Mutating an antibody Fv against a Lentisphaera Hsp20

The target was an Hsp20-family heat shock protein from Lentisphaera: MKHKVQPLVDIVDSAENFYLYFDLPGVNESDLDVGVEGHVLSVQAKQLIGDPDKPETYREKNYECHYELGETIDVEKIKAKLDQGVLKLDLPKIAKKGPSKIKIDVA

The starting Fv, numbered sequentially along each chain: VH: QVQLQQSGAELVKPGASVKLSCKASGYDFTEYVMHWVKQRPGQGLEWIGEILVGLIPINYNQIFEGKATLTVDKSSTTAYLQLSSLTSEDSAVYYCARREKEIGAMAYWGQGTSVTVSS VL: DIVMTQSPSSLTVTAGEKVTMTCKSSQSVISRFNGKDELTWYQQIPGQPPKLLIYWASDRQSGVPDRFTGSGSGTDFTLTISSVQAEDLAVYYCQNPHRGLVTFGVGTKLELK

Backbone model:
Amino acid sequence: MKHKVQPLVDIVDSAENFYLYFDLPGVNESDLDVGVEGHVLSVQAKQLIGDPDKPETYREKNYECHYELGETIDVEKIKAKLDQGVLKLDLPKIAKKGPSKIKIDVA
Amino acid sequence: QVQLQQSGAELVKPGASVKLSCKASGYDFTEYVMHWVKQRPGQGLEWIGEILVGLIPINYNQIFEGKATLTVDKSSTTAYLQLSSLTSEDSAVYYCARREKEIGAMAYWGQGTSVTVSS
Amino acid sequence: DIVMTQSPSSLTVTAGEKVTMTCKSSQSVISRFNGKDELTWYQQIPGQPPKLLIYWASDRQSGVPDRFTGSGSGTDFTLTISSVQAEDLAVYYCQNPHRGLVTFGVGTKLELK
């Protein structure tokens, strides 16, 4: 049975990063695939429930979501960490250029 | 002067769809999460969902899945709420509200859009 | 899912009285990101959108009068109005704004005699 479930996600917004926290209970790193292609972030995960040696108790729960990232996200610097069923993604923002003084060379 | 300007009142028939708008101004639209909230006459506030402009992870209240669709248009700085298969239970005021960074509260609200579903 | 239970459902008081209302969450609202209680209070005057009063259980939003005080932690929270004014006639909602789901309490209606 191939039902795809969108995981619960908490969004934390700071000045320099977005942080996304996905609840993926019972998902091991080997069953988790996080990737970016172009500006699309994909999270795919498989949770195995029950005993695979007892088919009547066994099922898969498949998490899948795709997010279109805006231009302000530095896709080259995205970091991922899985800890105790929570996937944390760090989505760094491209630094905005503020006012600056122009350097004067006095050779 | 953050401002959220919502579209006008809607009178619609059962079974139809409606698309409500929330025009944002006075801030960088792509940096903030937008919430939508429903309030039936004389009743409390009911969260519909949220959308992060510039990222599209959409969280919905489970009871609105299949009923509500949240979208944004970056070029017009407008958030949209589409409601499908309307019934009398969808008659309410619908608010958009911006989530504040760090504190996570809704400090800026639109004026609300009244939707009336009547046969 | 978090359930937010507010009490009482309504209060009728005289201007100048102290008013206390409560909000209980079915589970801890402590943020896993910053350790703050993610408990927010809103005021809604009839015919108007909600207005943010208190965030992080006890921090007043800019422009909110000192008579509004939020307190509590974990699962039990209180909004106190030290001396009720006529303009405080409203419904007051508590809310948990995080955890992937946003949940409002059903509200406490404040009426003046």
């Amino acid at each position: 049975m191939k039902h795809k479930v969108q995981p619960l996600v908490d969004i934390v917004d700071s000045a320099e990063n977005f942080y996304l926290y996905f609840d993926l209970p019972g998902v091991n790193e080997s069953d988790l695939d996080v990737g970016v292609e172009g500006h699309v972030l994909s999270v795919q995960a498989k949770q195995l429930i029950g005993d695979p040696d007892k088919p009547e108790t066994y099922r898969e729960k498949n998490y899948e979501c795709h997010y279109e990232l805006g231009e302000t996200i530095d896709v080259e610097k995205i970091k991922a960490k899985l800890d105790q069923g929570v996937l944390k993604l760090d989505l760094p923002k491209i630094a905005k250029k503020g006012p600056s003084k122009i350097k004067i060379d006095v050779a | 002067q953050v401002q959220l300007q919502q579209s006008g009142a809607e009178l619609v028939k059962p079974g139809a769809s409606v698309k409500l708008s929330c025009k944002a101004s006075g801030y960088d639209f792509t940096e903030y999460v937008m919430h939508w909230v429903k309030q039936r006459p004389g009743q409390g506030l009911e969260w519909i969902g949220e959308i992060l402009v510039g990222l599209i992870p959409i969280n919905y209240n489970q009871i609105f899945e299949g009923k509500a669709t949240l979208t944004v248009d970056k070029s017009s700085t407008t958030a949209y709420l589409q409601l499908s298969s309307l019934t009398s239970e969808d008659s309410a005021v619908y608010y958009c509200a911006r989530r504040e960074k760090e504190i996570g509260a809704m400090a800026y609200w639109g004026q609300g859009t009244s939707v009336t579903v009547s046969s | 899912d978090i359930v937010m239970t507010q009490s009482p459902s309504s209060l009728t008081v005289t201007a100048g009285e102290k008013v206390t209302m409560t909000c209980k969450s079915s589970q801890s609202v402590i943020s896993r990101f910053n350790g703050k209680d993610e408990l927010t209070w809103y005021q809604q005057i009839p015919g108007q959108p909600p207005k943010l009063l208190i965030y992080w259980a006890s921090d007043r939003q800019s422009g909110v009068p000192d008579r509004f005080t939020g307190s509590g932690s974990g699962t039990d929270f209180t909004l106190t109005i030290s001396s009720v004014q006529a303009e405080d006639l409203a419904v007051y909602y508590c809310q948990n704004p995080h955890r992937g789901l946003v949940t409002f309490g059903v509200g406490t209606k404040l009426e003046l005699k």

All structures and outcomes here are computed predictions, and none has been checked by experiment.

Round 1 tested VH D28Y/R99F. D28, in CDR-H1, formed a salt bridge with target K96, while R99, in CDR-H3, lay against target I11 and hydrogen-bonded to its backbone. The variant was expected to be a weaker binder than the starting baseline. It had no reliable pose, possibly because the aromatic rings could not replace those polar links.

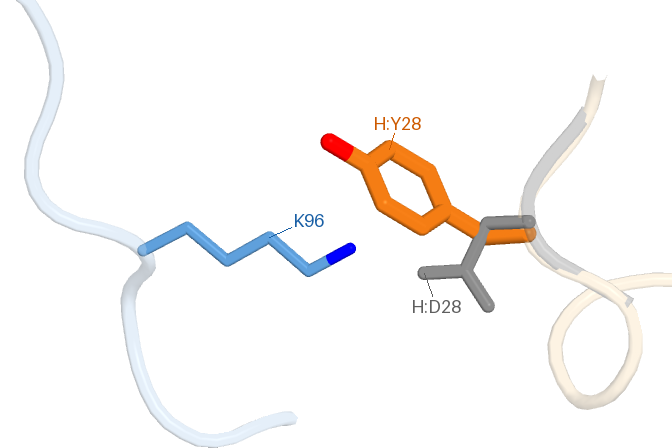
VH D28Y on the baseline pose near target K96, with the old side chain gray, the new one orange and target residues blue. Here and below, any dashes link polar atoms that lie close in one sampled model; the text goes by what most predictions agree on, which may be fewer bonds.

Round 2 paired VH P57Y with VL G100K. P57, in CDR-H2, rested on target Y67, and the backbone of G100, in CDR-L3, hydrogen-bonded to target D10. The prediction was for a weaker binder. No dependable pose emerged; either larger side chain may have crowded the interface.

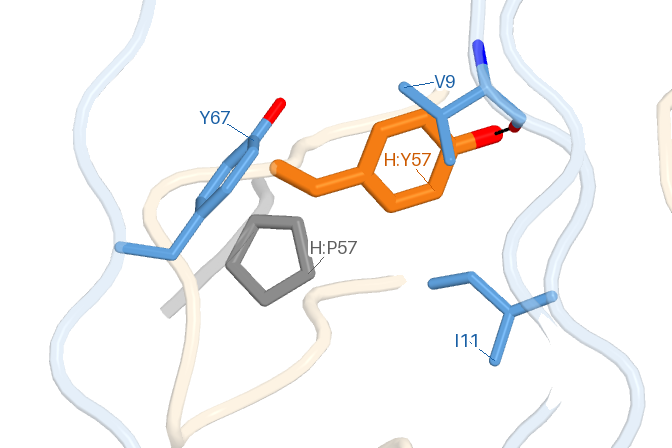
VH P57Y with target V9, I11 and Y67.

Round 3 combined VL G100Q, again at the D10 contact, with VH N59I, at a hydrogen bond to the target V9 backbone. Expected binding was essentially unchanged, and the baseline stayed. VH I59 only grazed target I11 and Y67, but VL Q100 nestled against V9 with a backbone hydrogen bond. This and gains elsewhere, including a VL R99 salt bridge to D10, may have offset the losses.

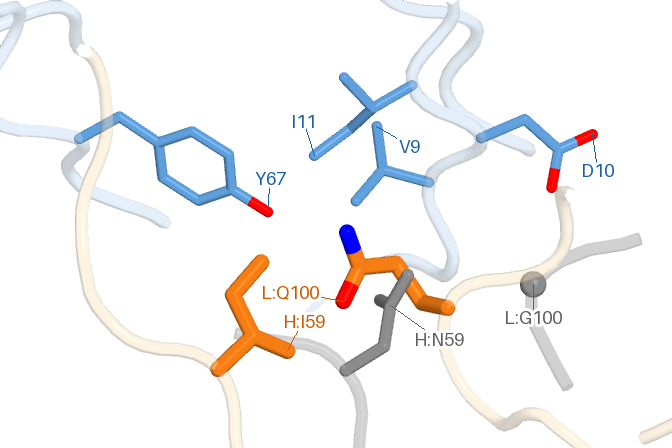
VL G100Q and VH N59I with target V9, D10, I11 and Y67.

Round 4 tried VL G100F with VH G54H, whose CDR-H2 glycine skimmed target E68, L69 and G70. This pair was expected to give a weaker binder. The pose was uncertain, perhaps because a ring did not fit at one of these glycine sites.

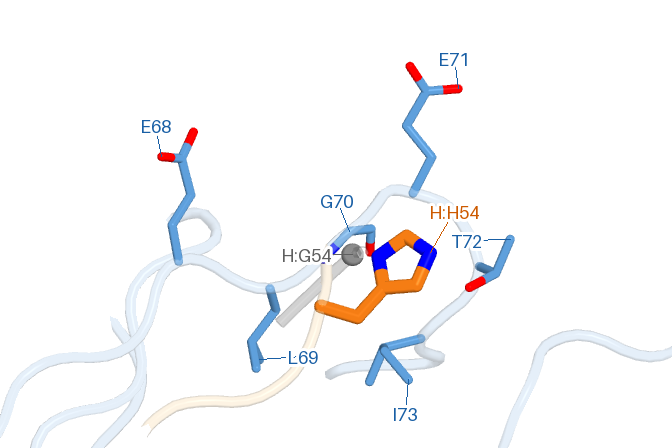
VH G54H on the baseline pose beside target E68 through I73.

Round 5 introduced VH K101L and VL F33H. K101, in CDR-H3, touched target D13 but sat near the like charge of target K93; F33, in CDR-L1, lay on target V12 and Y21. The result was expected to be a stronger binder and became the baseline. VH L101 contacted D13 and S14, while VL H33 kept the old contacts, reached Y19 and hydrogen-bonded to Y21. Less repulsion and the added bond could each have helped.

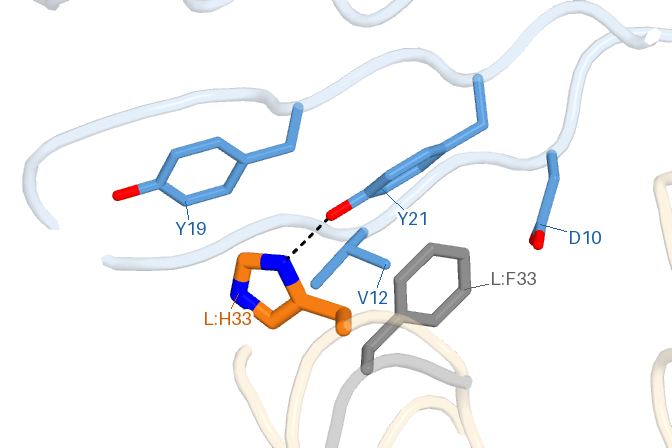
VL F33H with target D10, V12, Y19 and Y21.

Round 6 made VH E31I and VL R32F. E31, in CDR-H1, now only brushed target D13, F18, T72 and K93. R32, in CDR-L1, formed salt bridges with target D10 and D23 and leaned on Y21. A weaker binder was expected. VH I31 remained peripheral, and VL F32 touched Y21 and V86 but could not pair with the aspartates, a plausible cost. VH N59 also lost its bond to V9.

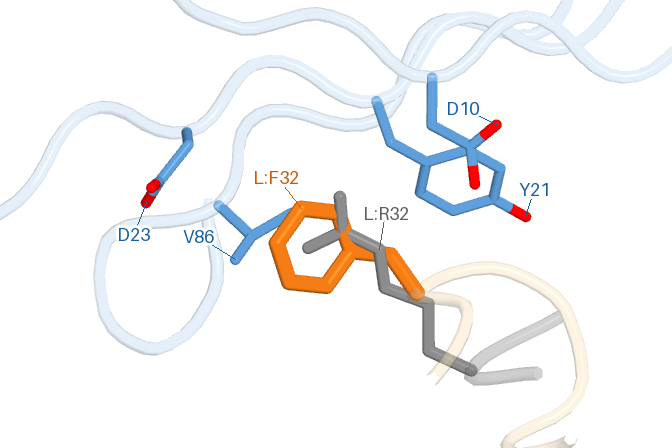
VL R32F with target D10, Y21, D23 and V86.

Round 7 tested VH E31S/R99H, changing the lightly engaged glutamate and the arginine bonded to target I11. Relative to the baseline, it was expected to be a weaker binder. The VH S31 backbone hydrogen-bonded to target K93, but VH H99 touched only D13. Histidine probably lacked the reach to hold I11.

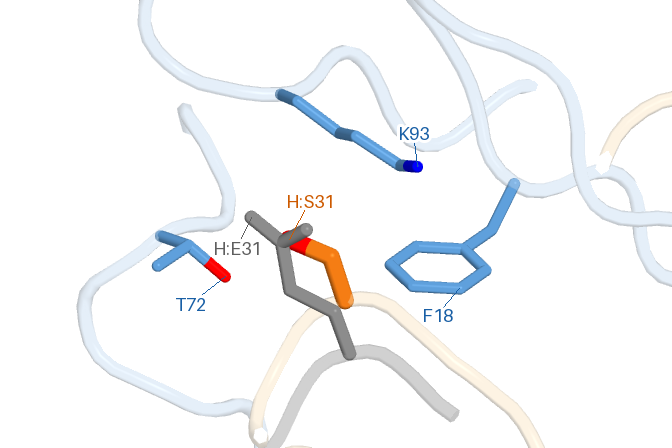
VH E31S with target F18, T72 and K93.

Round 8 joined VH E50I, at a CDR-H2 position glancing off target I11, with VL H33M, at the contact with target V12, Y19 and Y21. The model pointed to a weaker binder. VH I50 added little, and VL M33 kept V12 and Y19 but lost Y21, suggesting that a polar ring suited that tyrosine better. Elsewhere, VL G100 regained its bond to D10 and VH N59 lost its bond to V9.

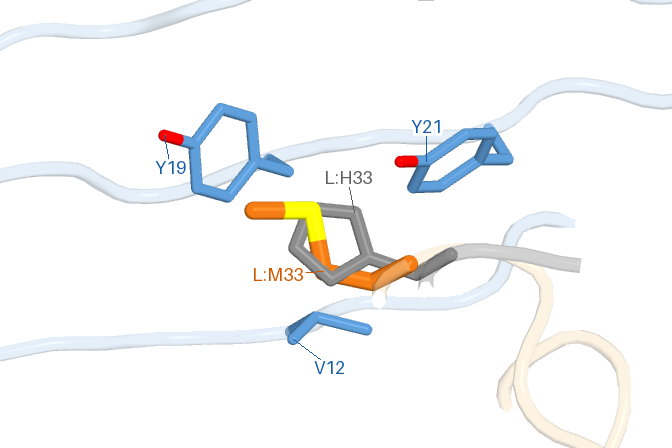
VL H33M with target V12, Y19 and Y21.

Round 9 was VH E31Q/L55G. E31 had only marginal contacts, whereas L55, in CDR-H2, packed against target F18 and L91 and shared a backbone hydrogen bond with E68. The variant was expected to bind about as well as the baseline, which was retained. VH G55 kept only the backbone bond, and VH Q31 hydrogen-bonded to target T72 and K93, perhaps compensating for the lost packing.

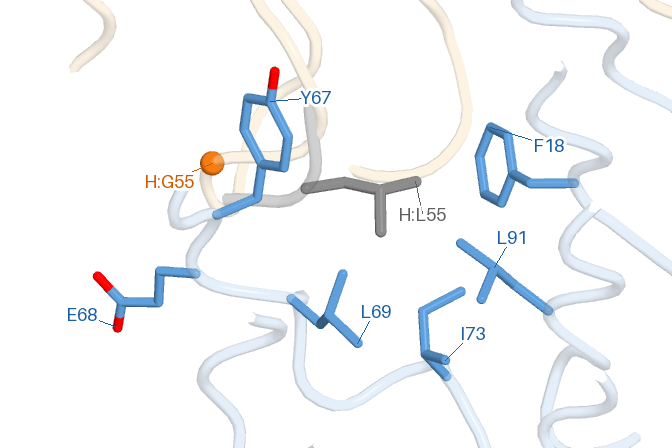
VH L55G with target F18, E68, L69 and L91.

Round 10 tried VH L52W/E102Y. L52, in CDR-H2, rested on target F18; E102, in CDR-H3, touched target S14 and shared a backbone hydrogen bond with D13. These mutations were expected to make a weaker binder. VH W52 spread across I11, D13 and F18, while VH Y102 kept the backbone bond but left S14. VH E31 gained a salt bridge to K96, yet VH G54, N59 and R99 each lost a contact, so the added bulk may have displaced its neighbors.

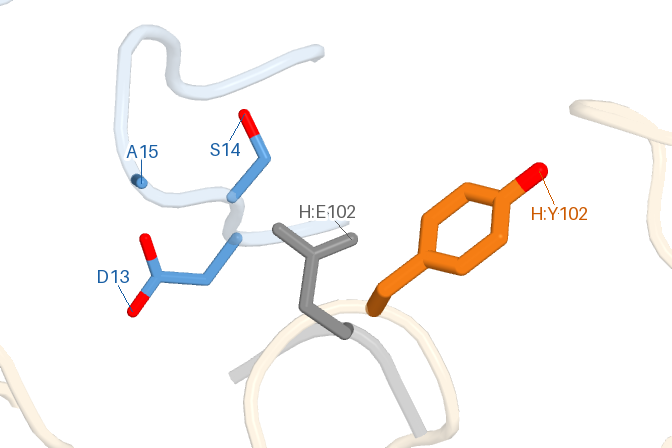
VH E102Y with target D13, S14 and A15.

Round 11 combined VH E31V, at the interface edge, with VL R32K, at the salt bridges to target D10 and D23. The expectation was a weaker binder. VL K32 preserved both bridges and touched Y21 and V86, VH V31 stayed marginal, and VH R99 stopped packing against I11. These small shifts did not clearly explain the decline.

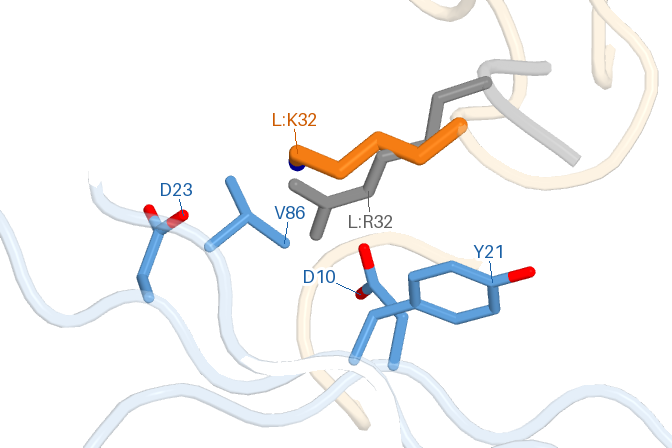
VL R32K with target D10, Y21, D23 and V86.

Round 12 tested VH E50W/L101Q. E50 scarcely reached target I11, and L101 lay against target D13 and S14. Predicted binding held level, leaving the baseline in place. VH W50 packed against I11 as VH R99 gave up that packing, and CDR-L3 gained contacts with target L8 and V9. VH Q101 kept both of leucine's contacts, suggesting that this site accepted either uncharged side chain.

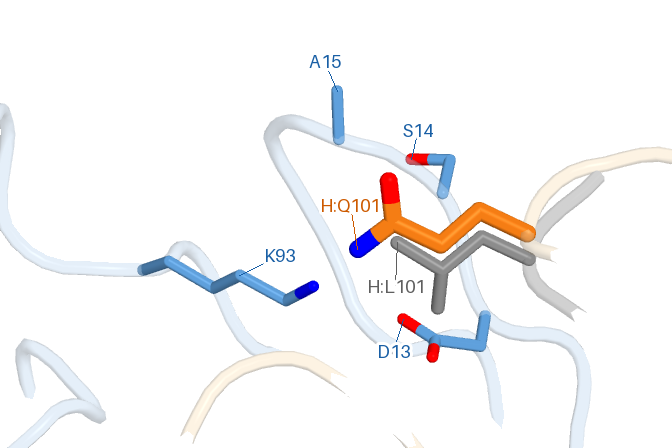
VH L101Q with target D13, S14, A15 and K93.

Round 13 paired VH P57I with VL Q61F. P57 rested on target Y67, while Q61, in CDR-L2, had no persistent target contact. The variant was expected to be a much stronger binder and became the baseline. VH I57 reached target V9, I11, L20 and Y67, and VH L52 also met I11, although VH G54 lost its backbone bond to G70. With VL F61 still making no lasting contact, filling this hydrophobic patch was the likelier cause, though neither mutation was tested alone.

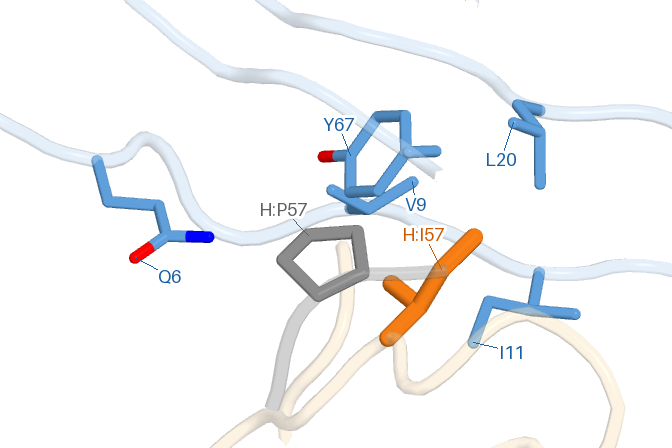
VH P57I with target Q6, V9, I11, L20 and Y67.

Round 14 made VH Y32R/I57W. Y32, in CDR-H1, grazed target D13, and I57 occupied the hydrophobic patch. A much weaker binder was expected. VH R32 formed a salt bridge with D13 and CDR-L3 gained backbone bonds to D10, but VH W57 missed L20 while keeping V9, I11 and Y67. Tryptophan may have been too bulky to seat well, though the arginine could also have contributed.

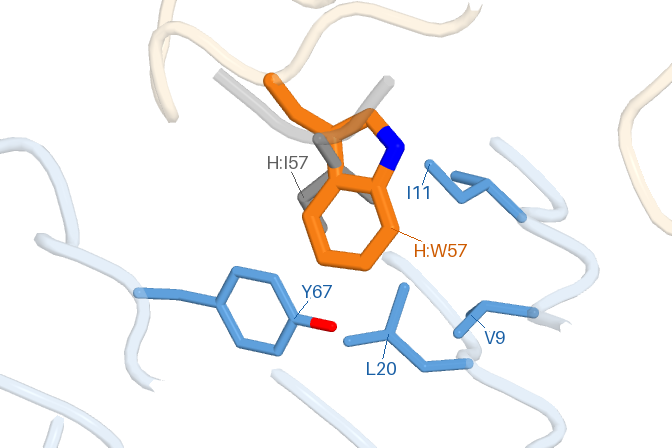
VH I57W with target V9, I11, L20 and Y67.

Round 15 tested VH I57V/E100G, changing the same isoleucine and a CDR-H3 glutamate that brushed target D13. It was expected to be a comparable binder, so the baseline stood. VH V57 also missed L20, and VH G100 remained peripheral. VH L101 gained A15, while VH R99 and E102 each lost a contact. Reaching L20 thus appeared dispensable, and a compact branched side chain seemed to matter more.

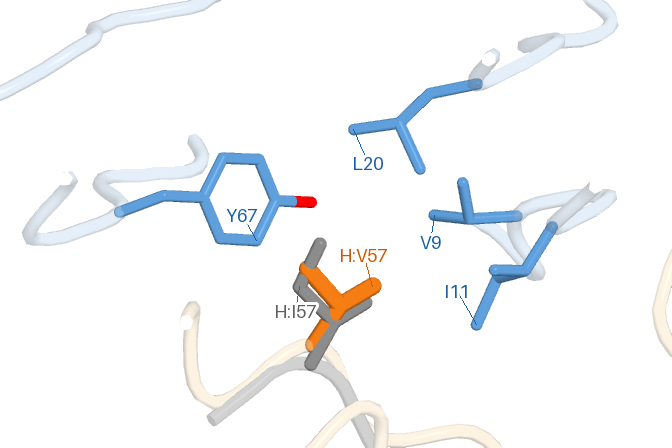
VH I57V with target V9, I11, L20 and Y67.

The best design came from round 13 and carried VH P57I/K101L and VL F33H/Q61F. Its interface was confidently modelled, and it was expected to be a much stronger binder than the starting Fv.

Its sequence: VH: QVQLQQSGAELVKPGASVKLSCKASGYDFTEYVMHWVKQRPGQGLEWIGEILVGLIIINYNQIFEGKATLTVDKSSTTAYLQLSSLTSEDSAVYYCARRELEIGAMAYWGQGTSVTVSS VL: DIVMTQSPSSLTVTAGEKVTMTCKSSQSVISRHNGKDELTWYQQIPGQPPKLLIYWASDRFSGVPDRFTGSGSGTDFTLTISSVQAEDLAVYYCQNPHRGLVTFGVGTKLELK

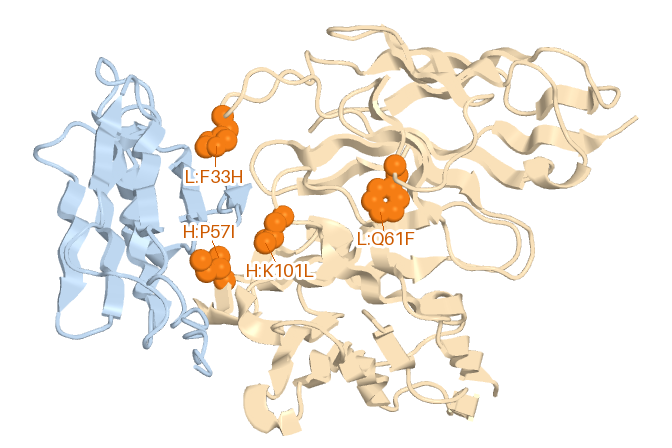
The final complex, with the target pale blue, the Fv pale orange and the mutated side chains as orange spheres.

Overall, the predictions favored isoleucine or valine at VH 57, against the target's hydrophobic patch around V9, I11 and Y67, with VH L52 on I11 and F18. They favored histidine at VL 33 for packing and hydrogen bonding with target Y21, and an uncharged side chain at VH 101, near target K93. Arginines worth keeping were VL R32, facing target D10 and D23, and VH R99, bonded to the target I11 backbone. At the edge, VH D28 and E31 complemented the target's K96, with E31 also reaching K93.

The changes to avoid, on these predictions, were aromatic rings at VH 57, replacement of either arginine, and extra bulk at VH 52 or 54. Because mutations always came in pairs, each of these preferences remained an inference.